User: How can a minibinder grip a helical surface where greasy side chains lie among amides and charges? The target is the chaperone Skp from Candidatus Tachikawaea gelatinosa.

Target sequence: MLKVFQNIPQRVIADKKIKNEFKNRFNELNKQEKILQKKMHDLEREKLILNRKERQKIEENINEERKVFASNVQNFINDNHIRQMEEQSKILIDIQKIVKKIAQVNHYQTIFDINSIVYSSNMKDITQDVIKKATK

Starting binder, 87 residues: SSKKEELKSEVEKSLDLIEYLLSSDDVDEEDRKMARYYARFARVLIDEIDDEDLEDAIDDLEKAFKEDKSNEEIREEVEKLKEVLNS

Here is the predicted structure of the unmutated complex.
């Protein structure tokens, strides 16, 4: 399953689809990070000339912006992960249909994932047949 | 659920995305750049957790990217960070 999953064109299509879905959000997060880093840098330069109240106010504002940015990062990661799992599930279902079709054509009664086998000396490996059928 | 546990869950999701990006036979420079960004995002969340062991582990992962280590070496650092995360 893993080796088939890594090599079928449906994975490439799904990866590109998800990348495009999140492209704008990703760019906005990088922009927000740069803005926040600049504010922290500017504060370090101004610390010596600011009174304690002014410095504390700016630090509190920066800290709140950090928390908002971290929350945006959390949401981005979670949404991206959910979409990735959804697309992987669709691909797994397609692979299972292809495996079933190969088993029916070749009159196999059982097909095992290689990871579930401790030893085999004479079992057929259908991995490349599955990849070829998934391609066209 | 605590805020720290929620953040740790999101760190693990970011690490899973790194592993996914680097698992393909045809990893290109763009995929590697994206994986590095997910490591930076994981650091953002780890800084909010404020855990010295996690900060050390993410330092090692970011250092591996900076030193241009192999995809397998990067994935090894991801697994080490996951072990720290779940300890």

Advisor: It must cover nonpolar patches while giving buried polar groups a partner. Initially, the binder's first helix lies along target Gln74, Ile77 and His81, and its second covers target Phe26, Val73 and Phe76. All structures and binding outcomes here are computed predictions, not measurements.

User: Say we put E6Q into the binder. Gain, loss or no real change?

Advisor: No real predicted change, so the starting design remains the current lead. Glutamate and glutamine at this first-helix position both just graze target Gln74, and the charge seems dispensable.

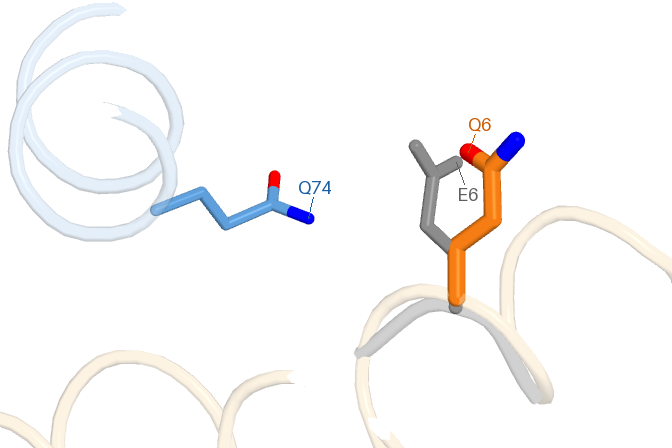
E6Q beside target Gln74, with the old side chain gray, the new one orange and target residues blue. Each close-up shows one of several predicted models, with close polar atoms joined by dashes; the text counts only contacts that most of the models share.

User: Is the Y37Q variant worth pursuing?

Advisor: Yes, it is predicted to bind better and becomes the current lead. On the second helix, Tyr37 rests against target Phe26. Glutamine keeps that contact and adds hydrogen bonds to target Asn30 and Glu33, so its amide probably suits this polar border of the greasy patch. Binder Asp31 and Met34 also pick up target Lys19, and binder Tyr38 meets target Phe26.

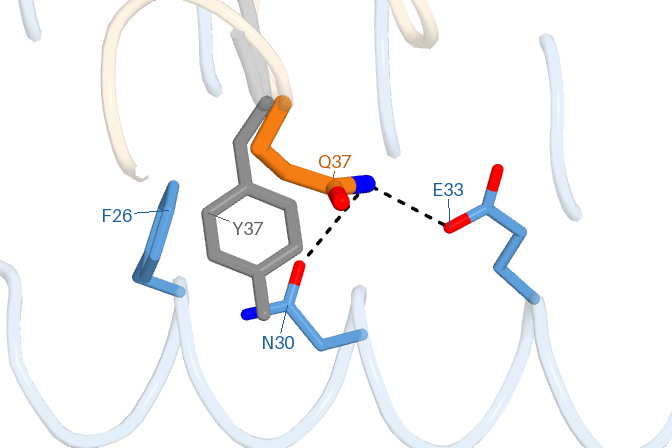
Y37Q with target Phe26, Asn30 and Glu33.

User: Where does F41Y land relative to the current lead?

Advisor: On par in the predictions. Phe41, on the second helix, nestles among target Phe26, Leu29, Val73 and Phe76. Tyrosine keeps these, reaches target Ile77 and hydrogen-bonds to target Asn30. The cost of stripping water from its hydroxyl may offset that bond.

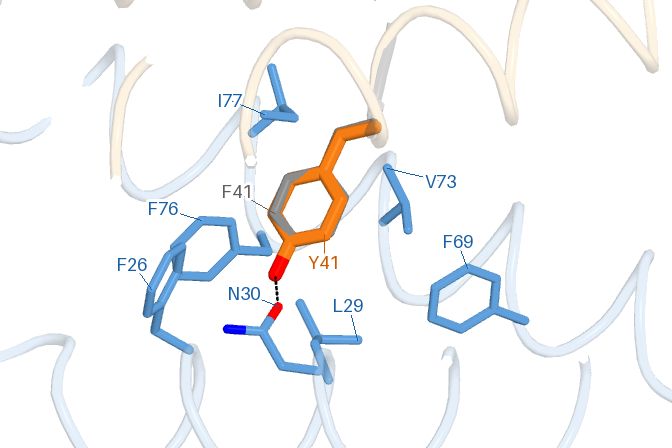
F41Y with target Phe26, Leu29, Asn30, Val73, Phe76 and Ile77.

User: How does E48Q stack up?

Advisor: Roughly level in predicted binding. This second-helix residue loses its salt bridge to target Arg66 but stays against target Ala70, while binder Glu10 gains a hydrogen bond to target Asn78.

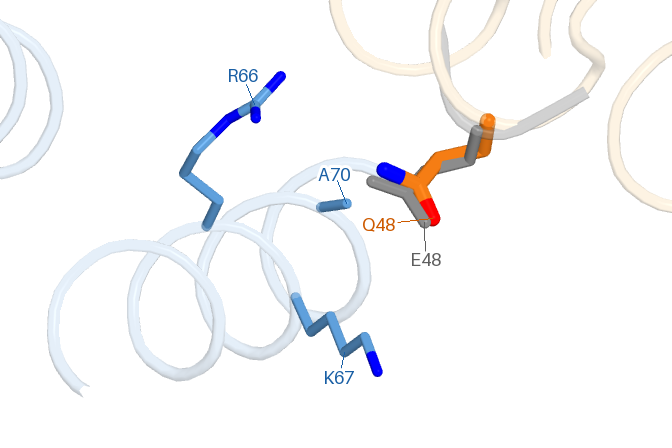
E48Q with target Arg66, Lys67 and Ala70.

User: Is F41M enhancing, neutral or detrimental?

Advisor: Neutral for modelled affinity. Methionine trades target Leu29 for Ile77 and keeps the ring's other partners, suggesting that flexible nonpolar bulk also serves. Elsewhere, binder Leu17 leaves target Asn80, Asp31 loses its bridge to target Lys19, and Gln37 its bond to target Asn30.

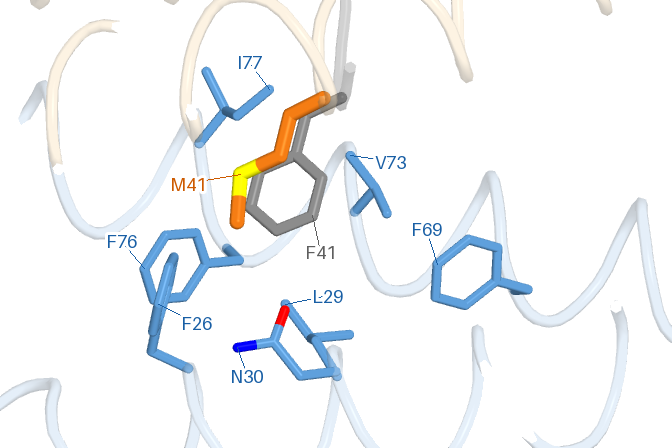
F41M with target Phe26, Leu29, Val73, Phe76 and Ile77.

User: Could E48L weaken the interaction?

Advisor: Unlikely; it is expected to stay similar. Leucine, like glutamine, keeps target Ala70 and gives up target Arg66, while binder Glu10 gains hydrogen bonds to target Gln74 and Asn78. The salt bridge appears replaceable.

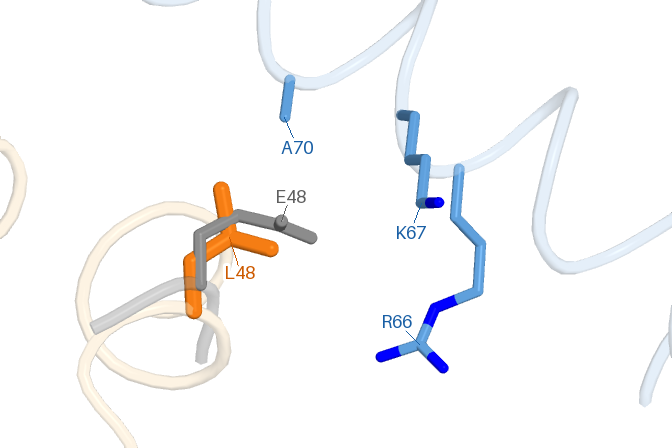
E48L with target Arg66, Lys67 and Ala70.

User: Does K13L bring a gain, a loss or no real change?

Advisor: A predicted gain, and it joins Y37Q in the current lead. On the first helix, Lys13 hydrogen-bonds to target Asn78 and leans on target His81. Leucine drops the bond, keeps His81 and covers target Ile77, plausibly a better match for that nonpolar side chain. Binder Glu10 gains hydrogen bonds to target Gln74 and Asn78, though binder Ser14 and Leu17 loosen their contacts.

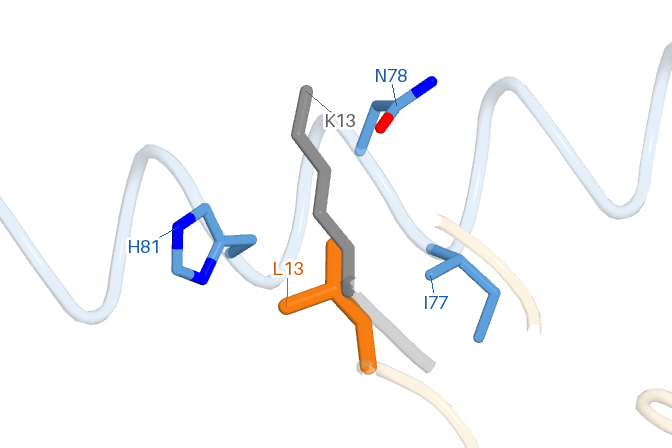
K13L with target Ile77, Asn78 and His81.

User: Is F41Y worth pursuing in this new background?

Advisor: Not for binding, which is predicted to be unchanged. However, the binder docks differently, with Tyr41 against target Glu33, Met40 and Phe69 instead of the cluster around Phe26. This therefore says little about tyrosine in the original pocket.

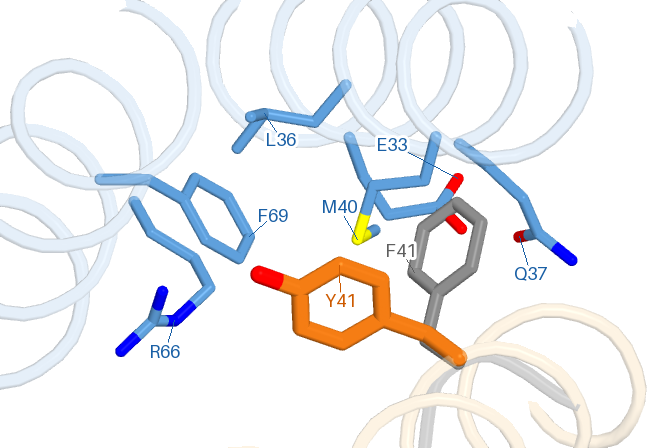
F41Y, with the old binder laid onto the new pose, near target Glu33, Met40 and Phe69.

User: Where does K63E land?

Advisor: On par, by prediction. Neither side chain at this third-helix position keeps in touch with the target, which probably explains why reversing the charge matters little. Elsewhere, binder Arg40 gains a salt bridge to target Glu33.

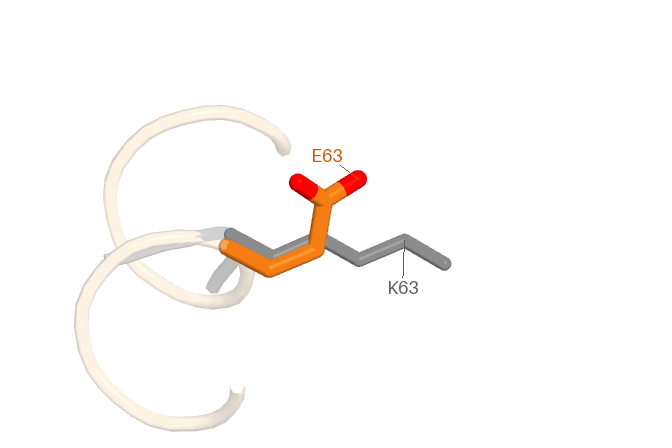
K63E, with no target residue close enough to draw.

User: How does Y20K compare with the current lead?

Advisor: Roughly level in the model. Tyr20, on the first helix, touches and hydrogen-bonds to target Asp15. Lysine forms a salt bridge there and a hydrogen bond to target Gln84, perhaps merely exchanging one polar pairing for another.

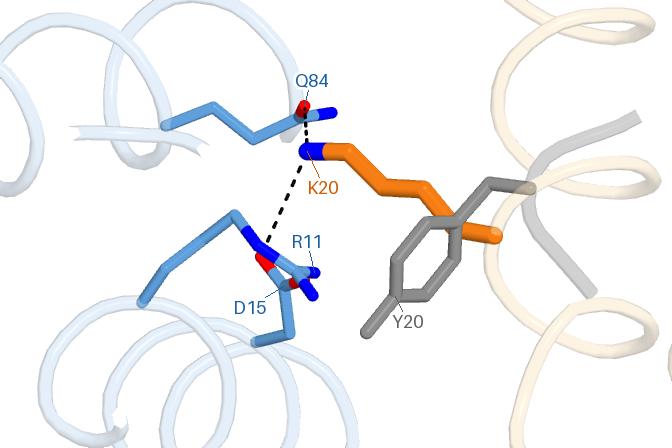
Y20K with target Arg11, Asp15 and Gln84.

User: How would you classify E10A?

Advisor: Neutral for predicted affinity. Glu10, on the first helix, lies against target Gln74 and Asn78 and hydrogen-bonds to both, whereas alanine only skims the area. Binder Glu30 gains a salt bridge to target Lys19. The lost bonds may be worth little more than bonds to water.

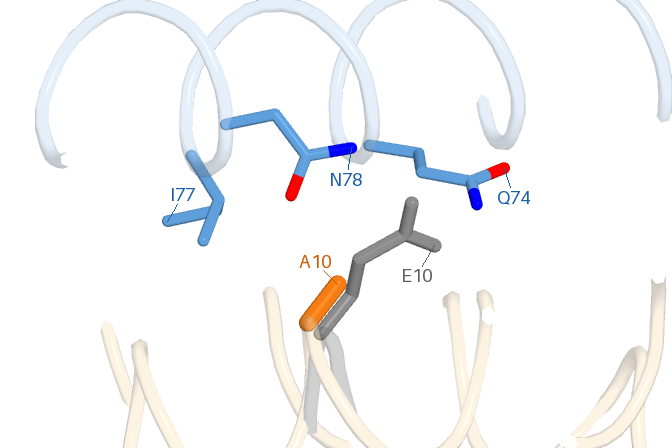
E10A with target Gln74, Ile77 and Asn78.

User: Could L7A weaken binding?

Advisor: Yes, the prediction is weaker binding, so the lead keeps leucine. Leu7, on the first helix, sits against target Gln74, and alanine has no lasting target contact. Lost bulk is the likely cause, uncompensated by new contacts from binder Tyr20 to target Arg11 and binder Arg40 to target Glu33.

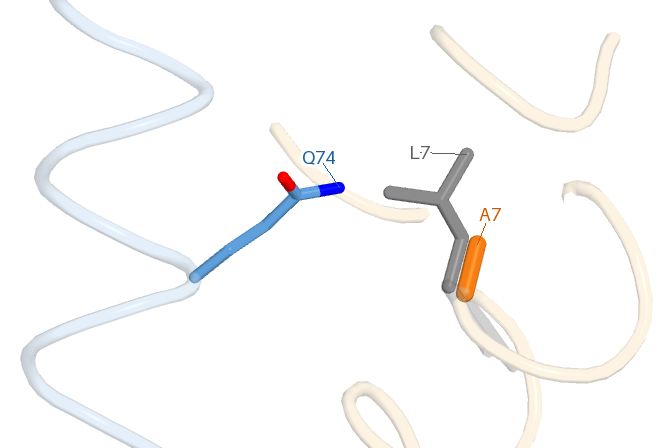
L7A beside target Gln74.

User: Say we introduce Q37R. Gain, loss or no real change?

Advisor: No real computed change, but the binder shifts position. Glutamine's contacts with target Phe26, Asn30 and Glu33 give way to a salt bridge with Glu33 and contact with target Lys34. Arginine thus cannot be read as a simple stand-in.

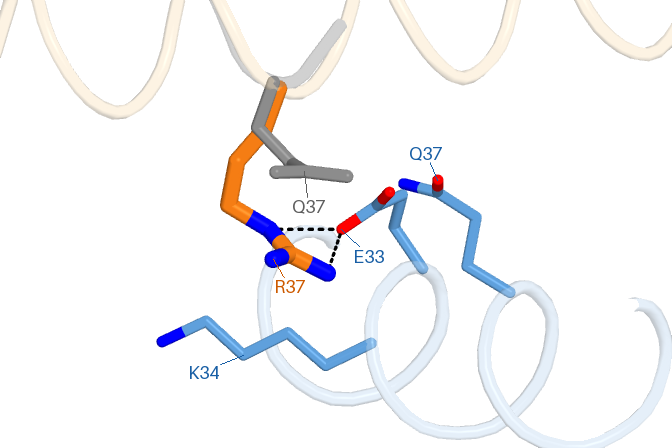
Q37R, with the old binder laid onto the new pose, near target Glu33, Lys34 and Gln37.

User: Is D31E worth pursuing?

Advisor: Not for binding; the prediction is unchanged. Asp31, on the second helix, only brushes target Lys19 in the current lead, and the longer glutamate finds no stable partner. There seems little to lose here.

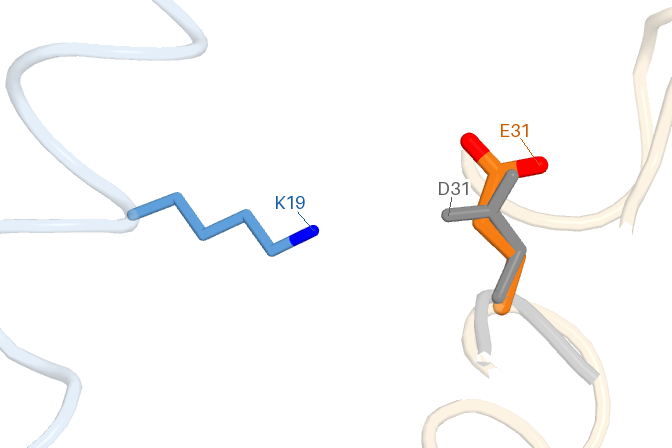
D31E beside target Lys19.

User: Where does L7I land?

Advisor: On par in predicted binding, although isoleucine touches target Gln74 more lightly than leucine does. Taken with alanine, this suggests that nonpolar bulk matters more than that exact contact, possibly by supporting the binder's own helices.

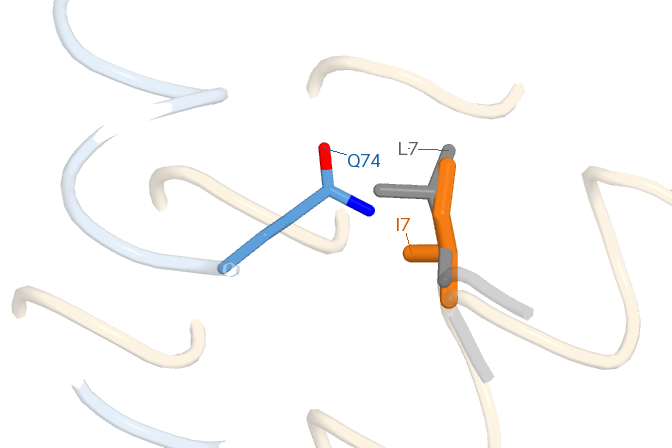
L7I beside target Gln74.

User: How does L17S stack up?

Advisor: Roughly level, as modelled. Leu17, on the first helix, now only grazes target Ile77, Asn80 and Gln84, so serine's lack of contact probably costs little. Binder Tyr38 also leaves target Ile77, while Arg40 bridges to target Glu33.

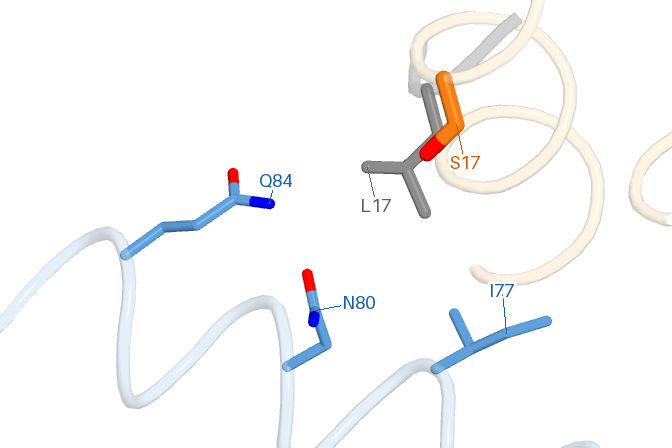
L17S with target Ile77, Asn80 and Gln84.

User: Is Y20L enhancing, neutral or detrimental?

Advisor: Predicted to be neutral. Leucine stays against target Asp15 without tyrosine's hydrogen bond, and binder Leu17 settles against target Asn80. With aromatic, basic and aliphatic residues faring alike, position 20 looks permissive.

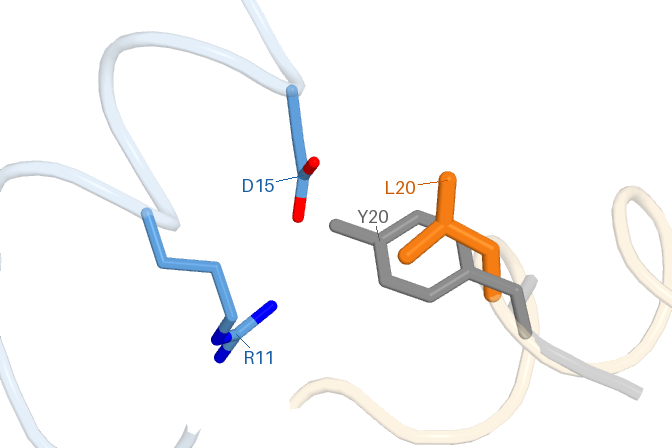
Y20L with target Arg11 and Asp15.

User: Could E10K weaken the interaction?

Advisor: Yes, it is predicted to, and the lead keeps glutamate. Lysine still lies against target Gln74 and Asn78 but hydrogen-bonds to neither. Alanine loses those bonds without penalty, so the likelier trouble is a long, positively charged side chain left unpaired there. New contacts from binder Ser14 to target Ile77 and binder Arg40 to target Glu33 do not compensate.

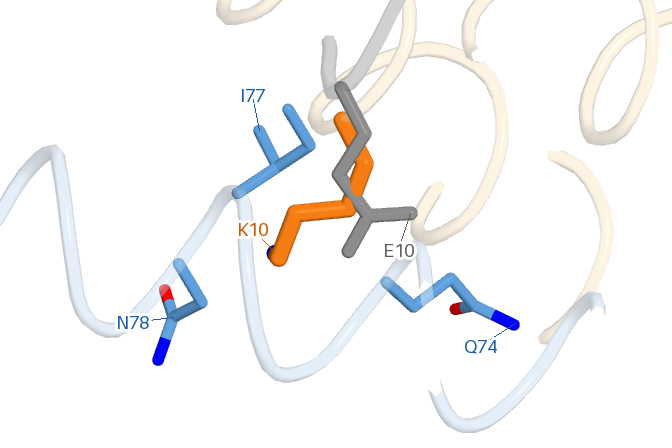
E10K with target Gln74, Ile77 and Asn78.

User: Does S14T give a gain, a loss or no real change?

Advisor: No real predicted change. Ser14, on the first helix, scarcely reaches target Ile77. Threonine makes firmer contact, but its extra methyl apparently buries too little to matter.

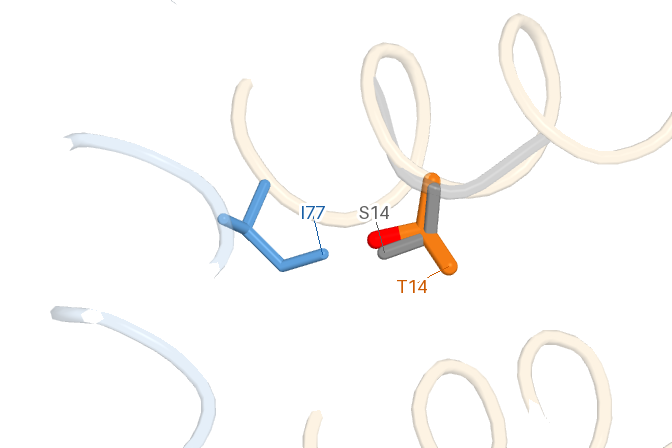
S14T beside target Ile77.

User: Which design is best overall?

Advisor: The one carrying K13L+Y37Q. Its predicted binding is far better than the starting design's, and its interface is modelled with confidence.

Final binder: SSKKEELKSEVELSLDLIEYLLSSDDVDEEDRKMARQYARFARVLIDEIDDEDLEDAIDDLEKAFKEDKSNEEIREEVEKLKEVLNS

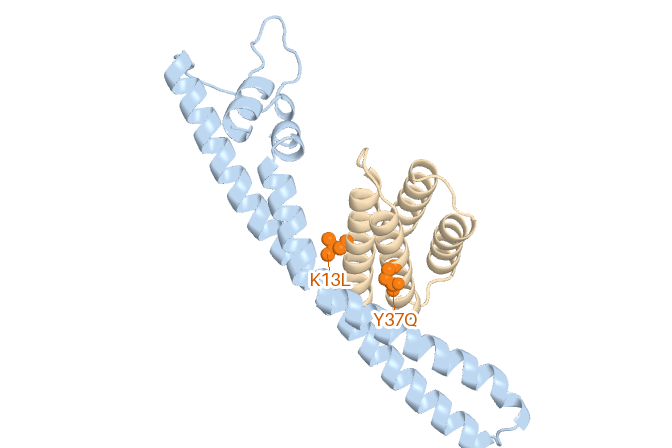
The final complex, with the target pale blue, the binder pale orange and the side chains at K13L+Y37Q as orange spheres.

User: What does this target want from a binder?

Advisor: The predictions favor a nonpolar center with well-matched polar edges. On the binder's second helix, Phe41 sits among target Phe26, Leu29, Val73 and Phe76, where methionine also serves. Met34, Tyr38, Val44 and Leu45 extend the binder's coverage, though their importance is untested. At binder position 37, glutamine is favored over tyrosine, touching target Phe26 while hydrogen-bonding to target Asn30 and Glu33.

On the binder's first helix, the predictions favor leucine at 13, over target Ile77 and His81, and leucine or isoleucine at 7, near target Gln74. Position 10 accepts glutamate or alanine, and positions 6, 14, 17, 20, 31, 48 and 63 tolerate the substitutions tried.

The changes to avoid are shrinking binder position 7 to alanine and placing lysine at 10. Tyrosine at 41 and arginine at 37 call for caution because they can shift the modelled pose, and an added hydrogen bond or salt bridge does not by itself ensure better predicted binding.